Biochemist: The target is a coenzyme Q-binding protein COQ10 START domain-containing protein from Gordonia, or possibly one domain of it: MIHEKYQLAVPAAPEVALAILKDVEGMDAWLRPHLPRWPKITASTWVVERTDDGDPLLVAAKTSALGISDETLTAYRWTPDGVTTTLRSSRVLRSSQSTYAIEETAAGTSLMRVEVSADVKIRLPRILERRMESVQRDFATALQRAFVAEAERRRRR

The starting design is an 89-residue minibinder: HHHHFFFPHFFFLARLVVLLEALADDKDEDASEDVRELRRIARALPRAARRGDDEAPDRLDDRFERVVERAREAGDDDAEELLFRLIRA

Here is the predicted structure of the unmutated complex.
Amino acid sequence: MIHEKYQLAVPAAPEVALAILKDVEGMDAWLRPHLPRWPKITASTWVVERTDDGDPLLVAAKTSALGISDETLTAYRWTPDGVTTTLRSSRVLRSSQSTYAIEETAAGTSLMRVEVSADVKIRLPRILERRMESVQRDFATALQRAFVAEAERRRRR
Amino acid sequence: HHHHFFFPHFFFLARLVVLLEALADDKDEDASEDVRELRRIARALPRAARRGDDEAPDRLDDRFERVVERAREAGDDDAEELLFRLIRA
Repeated sequence: MIHEKYQLAVPAAPEVALAILKDVEGMDAWLRPHLPRWPKITASTWVVERTDDGDPLLVAAKTSALGISDETLTAYRWTPDGVTTTLRSSRVLRSSQSTYAIEETAAGTSLMRVEVSADVKIRLPRILERRMESVQRDFATALQRAFVAEAERRRRR
Repeated sequence: HHHHFFFPHFFFLARLVVLLEALADDKDEDASEDVRELRRIARALPRAARRGDDEAPDRLDDRFERVVERAREAGDDDAEELLFRLIRA
């Protein structure tokens, strides 16, 4: 069982942070420079269903490395200041839910609060748990760096 | 102190990295030929990367993929389940 809370300072207004979250199909491109070079990772994300307002409602992703892949299906429920996501299917996770809440901290800056819970289908052997935590933190750090970089790029436009 | 957000589909990648490292360290001599080949490749990837030769890691990635695909044709079609079976075998 995983339960984690994070906060991320975003160097852009809340509407920019929200726009990045809504642009799920663009995520693979702004993440790529921050992913490890080896093993080679291919990832694609696409919207299966949209709300009447055109926002993602059901999102699919396929992530592959070394001929091994996972496919996820995730439901999105938008709020005025963020989103709740609920995992519908995965080969690795039995369940997962996340919440993203964005608030303005100063003109042109924001704070994004993230809460994640997840339950894995098959637990790793305990000898690997510490290594898993370390690797997971490295990926999370890369994702944070990528999000901030994308927010900076959008702010400058 | 504040931390990073998490996307569930990247959880798979973290587990894959950990399992690849475990596969490289595995010493089970009774493993099948496919498992032994995957183990050899998993050990070779870090060495190829240290040499700075991008072509060798690409060839090793391709070979790994072919071995995995062969195992998948034999009835193993889930990436993580395959790796768990390979480590335990």

Where does it sit?

Structural biologist: Its first helix lies between target helix residues such as Met132 and Phe139 and strand residues such as Thr63 and Ile68. Its phenylalanine-rich opening loop reaches target Tyr100, and its third helix meets target Trp38 and Leu66. All structures and binding effects here come from calculation, not experiment.

Biochemist: The first step mutates the binder's opening loop: threonine in place of His2 and isoleucine in place of Phe5. What happens?

Structural biologist: The pair is predicted to be neutral, so the start remains the running best. Phe5 rests against target Tyr100, Val114 and Leu143, whereas isoleucine only grazes Tyr6 and Ala140. Thr2 adds faint contacts. That ring seems dispensable here.

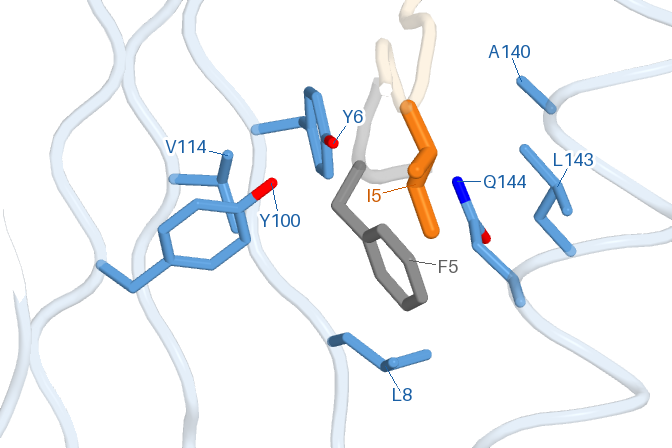
Isoleucine in place of Phe5 near target Tyr100, Val114 and Leu143, with the old side chain gray, the new orange and target residues blue. Only one of the repeated predictions is pictured each time, with dashes for its possible hydrogen bonds; some don't hold up in repeat predictions, and the text doesn't count them.

Biochemist: What about phenylalanine in place of His4, valine in place of Ala49 and glutamine in place of Asp61?

Structural biologist: The modelled interaction gets stronger, and all three are carried forward. Val49, in the second helix, settles against target Trp38, which alanine hardly reaches. Gln61, in the third, keeps its packing on target Trp38 and Leu66 and adds a hydrogen bond to the Lys40 backbone. Phe4, like histidine, makes only light contact. Extra reach toward that target loop may help, though no mutation is isolated.

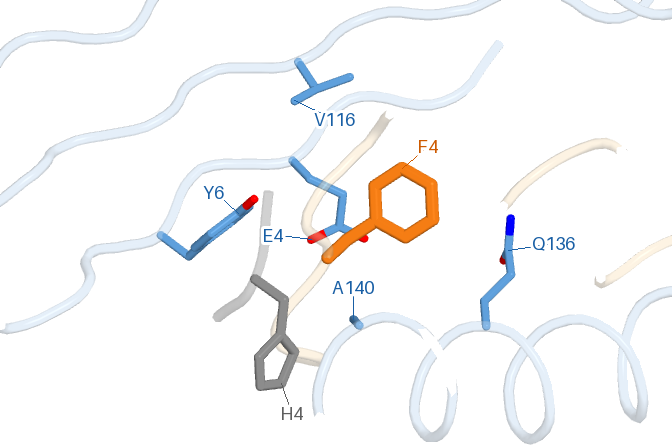
Phenylalanine in place of His4 near target Tyr6, Gln136 and Ala140, with the old binder overlaid on the new pose.

Biochemist: And methionine in place of Phe10, glutamate in place of Leu16 and phenylalanine in place of Val49?

Structural biologist: That variant is expected to be a weaker binder and is dropped. Met10 keeps target Leu35 and Phe139 but loses Leu31 and Leu143. Glu16 moves from target Ala65 to Ile68, putting a charge beside a greasy side chain. Either could outweigh Phe49's added contact with target Arg37.

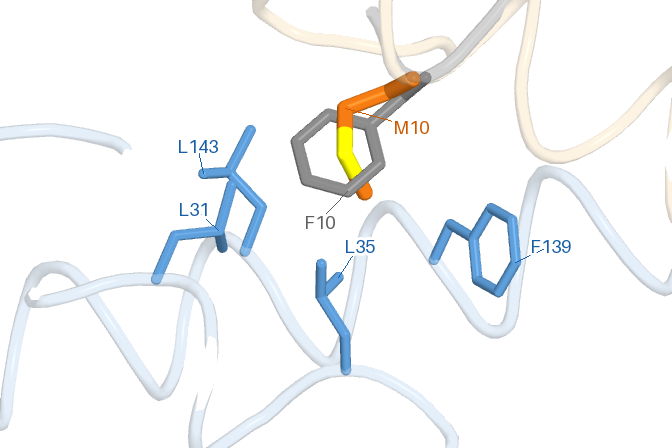
Methionine in place of Phe10 among target Leu31, Leu35, Phe139 and Leu143.

Biochemist: At the binder's far end, what comes of phenylalanine in place of Leu86 and proline in place of Arg88?

Structural biologist: Together they are predicted to be beneficial, and both join the running best. Neither original residue holds a steady contact. Phe86 now lies on target Leu124 and Leu128, while Pro88 nestles against Arg91, Lys121 and Ile122, its backbone hydrogen-bonding to Arg91. The ring suits those leucines, and proline may steady the tail.

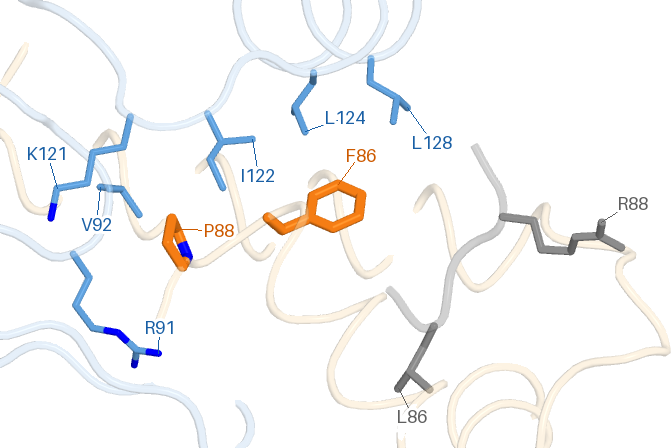
Phenylalanine in place of Leu86 and proline in place of Arg88 near target Arg91, Ile122 and Leu128, with the old binder overlaid on the new pose.

Biochemist: How about valine in place of Phe6, tyrosine in place of Val18 and tryptophan in place of Leu45?

Structural biologist: The modelled interaction gets much weaker, so none stays. Val6 retains target Val116 but gives up Leu93, Ala118 and Gln136. Yet Tyr18 extends valine's packing on target Leu128, Arg131 and Met132 and adds hydrogen bonds to the target backbone, and Trp45 leans on target Trp38. The contacts don't readily explain so large a drop.

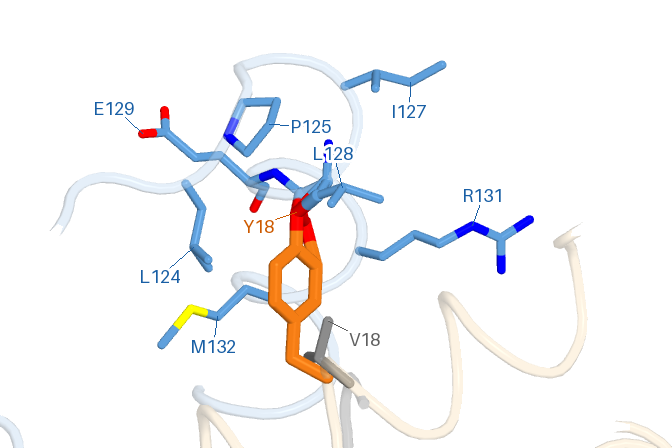
Tyrosine in place of Val18 beside target Leu128, Glu129, Arg131 and Met132.

Biochemist: Then glutamate in place of Val18, alanine in place of Pro57 and isoleucine in place of Gln61?

Structural biologist: These are predicted to be strongly deleterious and are discarded. No reliable pose emerges, so I can only infer why. Glutamate brings charge to a largely nonpolar contact, Ala57 offers target Trp38 less surface, and isoleucine's side chain cannot hydrogen-bond to the target's Lys40 backbone.

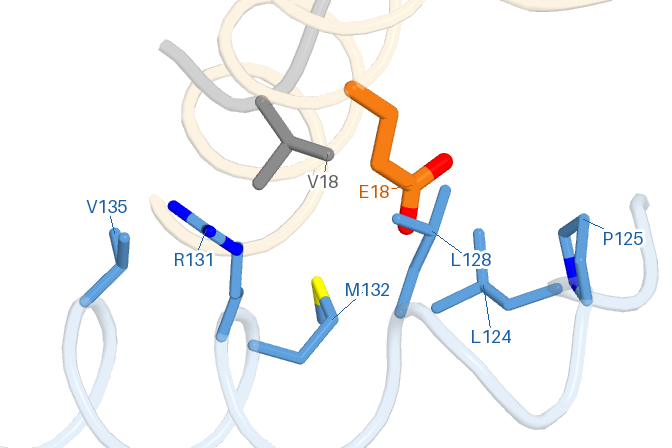
Glutamate in place of Val18, with target Leu128, Arg131, Met132 and Val135.

Biochemist: What follows from arginine in place of Phe5, lysine in place of Phe12 and proline in place of Leu13?

Structural biologist: A far weaker binder is expected, and the running best stands. Arg5 leaves the ring's hydrophobic site and just brushes target Gln136. Lys12 gains a hydrogen bond to the target's Ser69 backbone but loses Thr63 and Ile68. Pro13 keeps leucine's partners, although proline may distort the first helix.

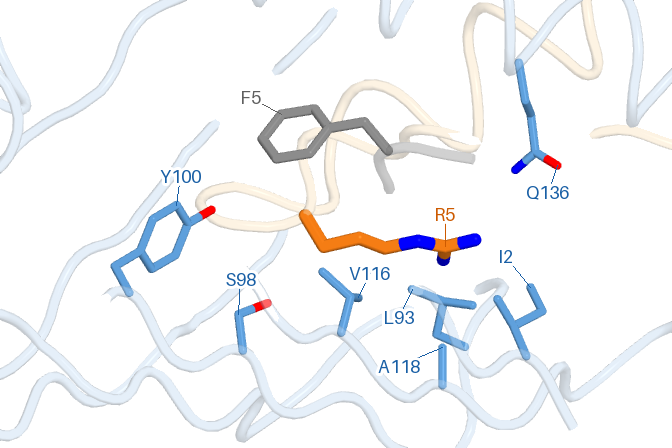
Arginine in place of Phe5 near target Tyr100 and Gln136, with the old binder overlaid on the new pose.

Biochemist: And leucine in place of both Phe5 and Phe6?

Structural biologist: The modelled interaction is essentially unchanged, and the phenylalanines stay. Both rings make broad contacts, including target Val114 and Val116, while Leu5 merely skims Tyr100 and Leu6 skims Tyr6 and Ser98. Again, this loop's packing seems to matter less than it looks.

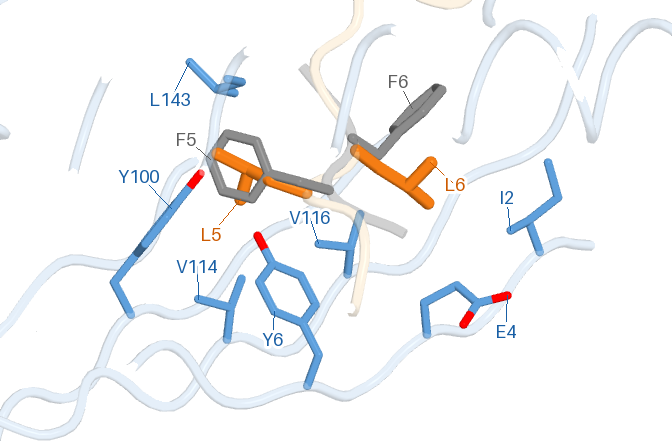
Leucine in place of Phe5 and Phe6 near target Tyr6, Tyr100 and Val116.

Biochemist: What about methionine in place of His9, asparagine in place of Phe11 and histidine in place of Glu69?

Structural biologist: This is expected to be a stronger binder and becomes the running best. In the first helix, Met9 firms up a faint contact with target Thr63. Asn11 surrenders the ring's packing on target Ile2, Val120 and Met132, but keeps Val92 and Leu93 and hydrogen-bonds to Gln136. Position 69 has no steady contact either way. Pairing amides may compensate for lost bulk, but the credit is shared.

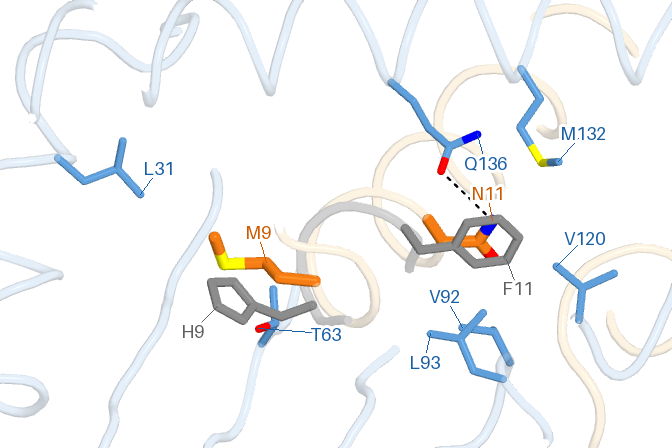
Asparagine in place of Phe11 and methionine in place of His9 near target Thr63, Val92 and Gln136.

Biochemist: How do tyrosine in place of Phe4, tyrosine in place of Phe64 and threonine in place of Ile87 fare?

Structural biologist: The modelled interaction weakens sharply, with no trustworthy pose, and they are set aside. Beforehand, Phe4 touches the target lightly, Phe64 rests on target Leu66, and Ile87 on target Arg91 and Val92. Each mutation introduces a hydroxyl, which could be costly if buried without a partner.

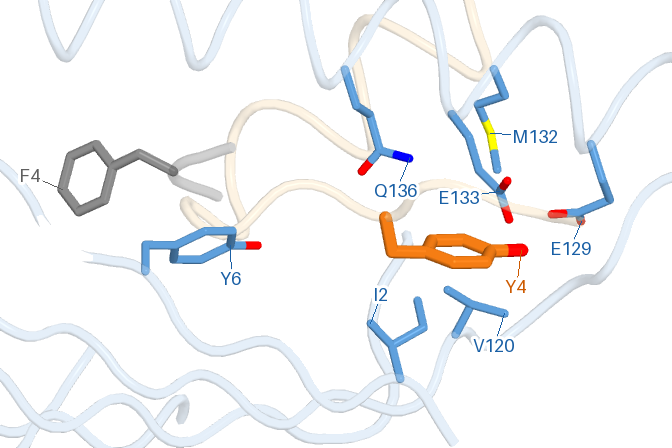
Tyrosine in place of Phe4 near target Tyr6 and Gln136, with the variant overlaid on the earlier design's pose.

Biochemist: And leucine in place of His3 with valine in place of Ile87?

Structural biologist: That is predicted to be neutral, so neither is kept. Position 3 trades target Tyr6 for Leu21 and Tyr100, and position 87 trades target Arg91 and Val92 for Ile68. Pro88 loses its hydrogen bond. Gains and losses may cancel.

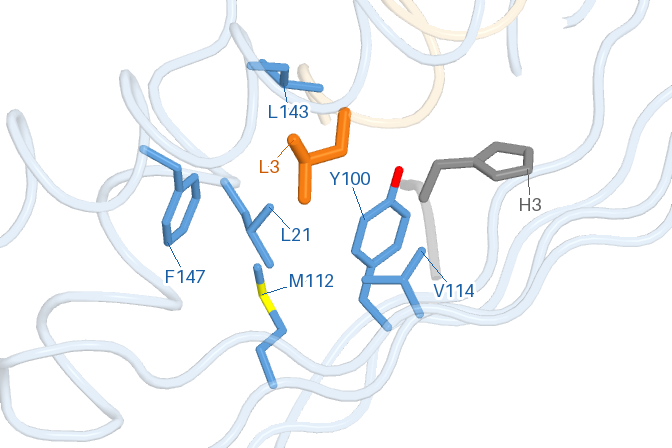
Leucine in place of His3 near target Leu21 and Tyr100, with the old binder overlaid on the new pose.

Biochemist: In the first helix, what about isoleucine in place of Phe7, histidine in place of Phe10 and isoleucine in place of Leu13?

Structural biologist: Predicted binding holds about level, leaving the running best alone. Ile7 picks up target Leu143, where Phe7 has no steady contact. His10 keeps target Phe139 and Leu143 but loses Ala140, and Ile13 preserves Ile41, Thr63 and Phe139. Similar shapes apparently suffice at 10 and 13.

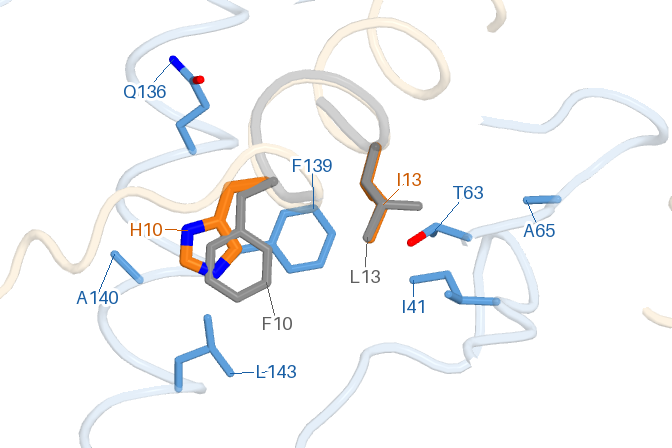
Isoleucine in place of Leu13 and histidine in place of Phe10 near target Ile41, Phe139 and Leu143.

Biochemist: What of leucine in place of His3, this time with valine in place of Leu20 and alanine in place of Glu65?

Structural biologist: The set is predicted to be beneficial and is carried forward. Leu3 now meets target Ala140 instead of Tyr6. Val20 shifts from target Leu66 to Trp38, and Ala65 keeps Leu66 while releasing Gly67. Binder Val17 also gains target Trp38, and binder Val49 and Asp53 engage Arg37. Smaller side chains may let that target loop sit closer, though none is tested alone.

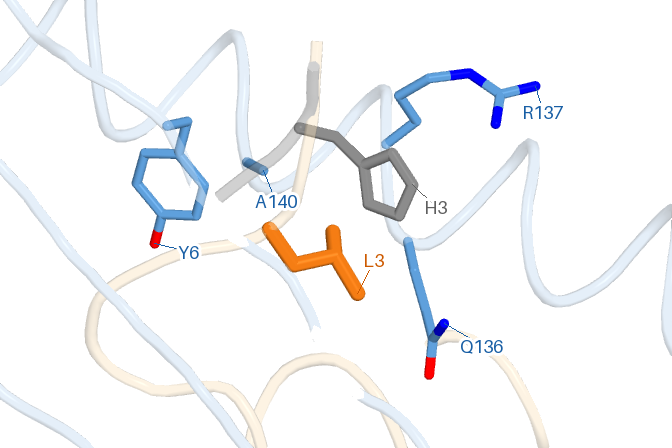
Leucine in place of His3 near target Tyr6 and Ala140, with the old binder overlaid on the new pose.

Biochemist: Then alanine in place of Phe6, glycine in place of Ala14 and threonine in place of Ala22?

Structural biologist: The modelled interaction hardly moves, and they aren't adopted. Ala6 largely abandons target Met27 and Leu143, the ring's current partners. Gly14 loosens contact with target Met132, Val135 and Gln136, while Thr22 grazes Leu128. The contacts don't explain why these losses cost so little.

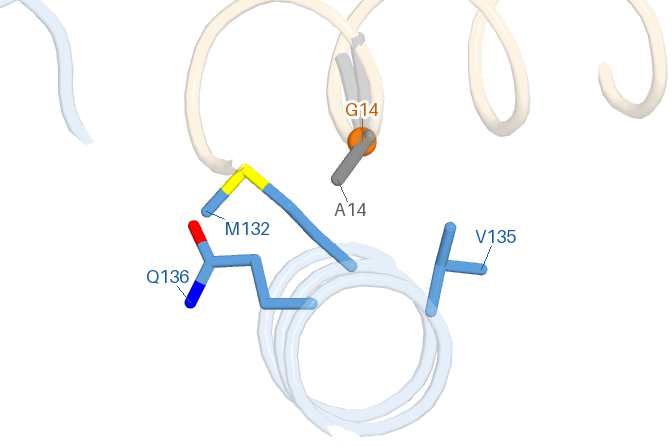
Glycine in place of Ala14 beside target Met132, Val135 and Gln136.

Biochemist: How about methionine in place of Asp62, isoleucine in place of Ala65 and leucine in place of Ile87?

Structural biologist: They are predicted to be deleterious and are left out. Met62 loses aspartate's slight contact with target Lys40, Ile65 adds target Gly67, and Leu87 swaps target Arg91 and Val92 for Ile68. Valine makes that same swap in a neutral step, so it alone is an unconvincing explanation.

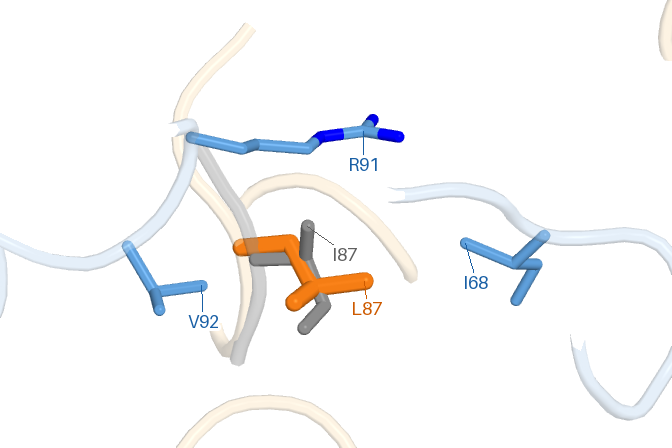
Leucine in place of Ile87 near target Ile68, Arg91 and Val92.

Biochemist: And leucine in place of Met9, phenylalanine in place of Leu13 and glutamine in place of Asp62?

Structural biologist: Binding is expected to stay about the same, so the running best holds. Leu9 keeps target Thr63, Gln62 makes no steady contact, and Phe13 adds target Ala65 to leucine's partners. Neighboring binder residues Phe12 and Ala14 lose some packing, perhaps offsetting that gain.

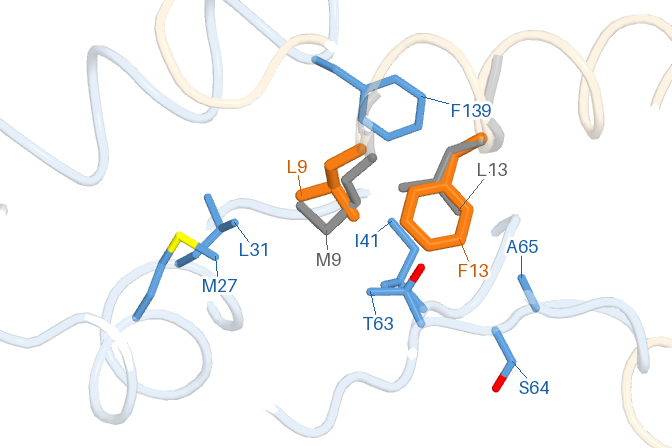
Phenylalanine in place of Leu13 and leucine in place of Met9 near target Thr63, Ala65 and Phe139.

Biochemist: Which design comes out best overall?

Structural biologist: The one combining the second, fourth, ninth and thirteenth steps. It has a confidently modelled interface and is expected to be a far stronger binder than the start: HHLFFFFPMFNFLARLVVLVEALADDKDEDASEDVRELRRIARALPRAVRRGDDEAPDRLQDRFARVVHRAREAGDDDAEELLFRFIPA

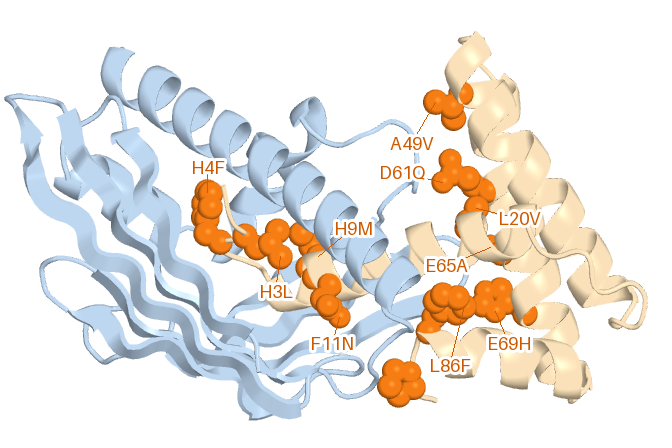
The whole final complex, with the target pale blue, the binder pale orange and side chains differing from the start as orange spheres.

Biochemist: So what does this target want from a binder?

Structural biologist: The predictions favor a mostly hydrophobic first helix: Phe12 against target Thr63 and Ile68, a ring at 10 and leucine, isoleucine or phenylalanine at 13 against target Phe139, and compact Val18 beside target Met132. Position 11 accommodates an amide facing target Gln136. Around target Trp38 and Leu66, they favor valines at 17, 20 and 49, alanine at 65, and Gln61 bonding to the Lys40 backbone. At the tail, they favor Phe86 on target Leu124 and Leu128, with Ile87 and Pro88 against Arg91. The opening loop tolerates smaller nonpolar residues at 5 and 6.

They disfavor sets that put charge at binder positions 5, 12, 16 or 18, proline at 13, tyrosine at 18, or hydroxyls at 4, 64 and 87. Those mutations all come in groups, so each individual warning is tentative.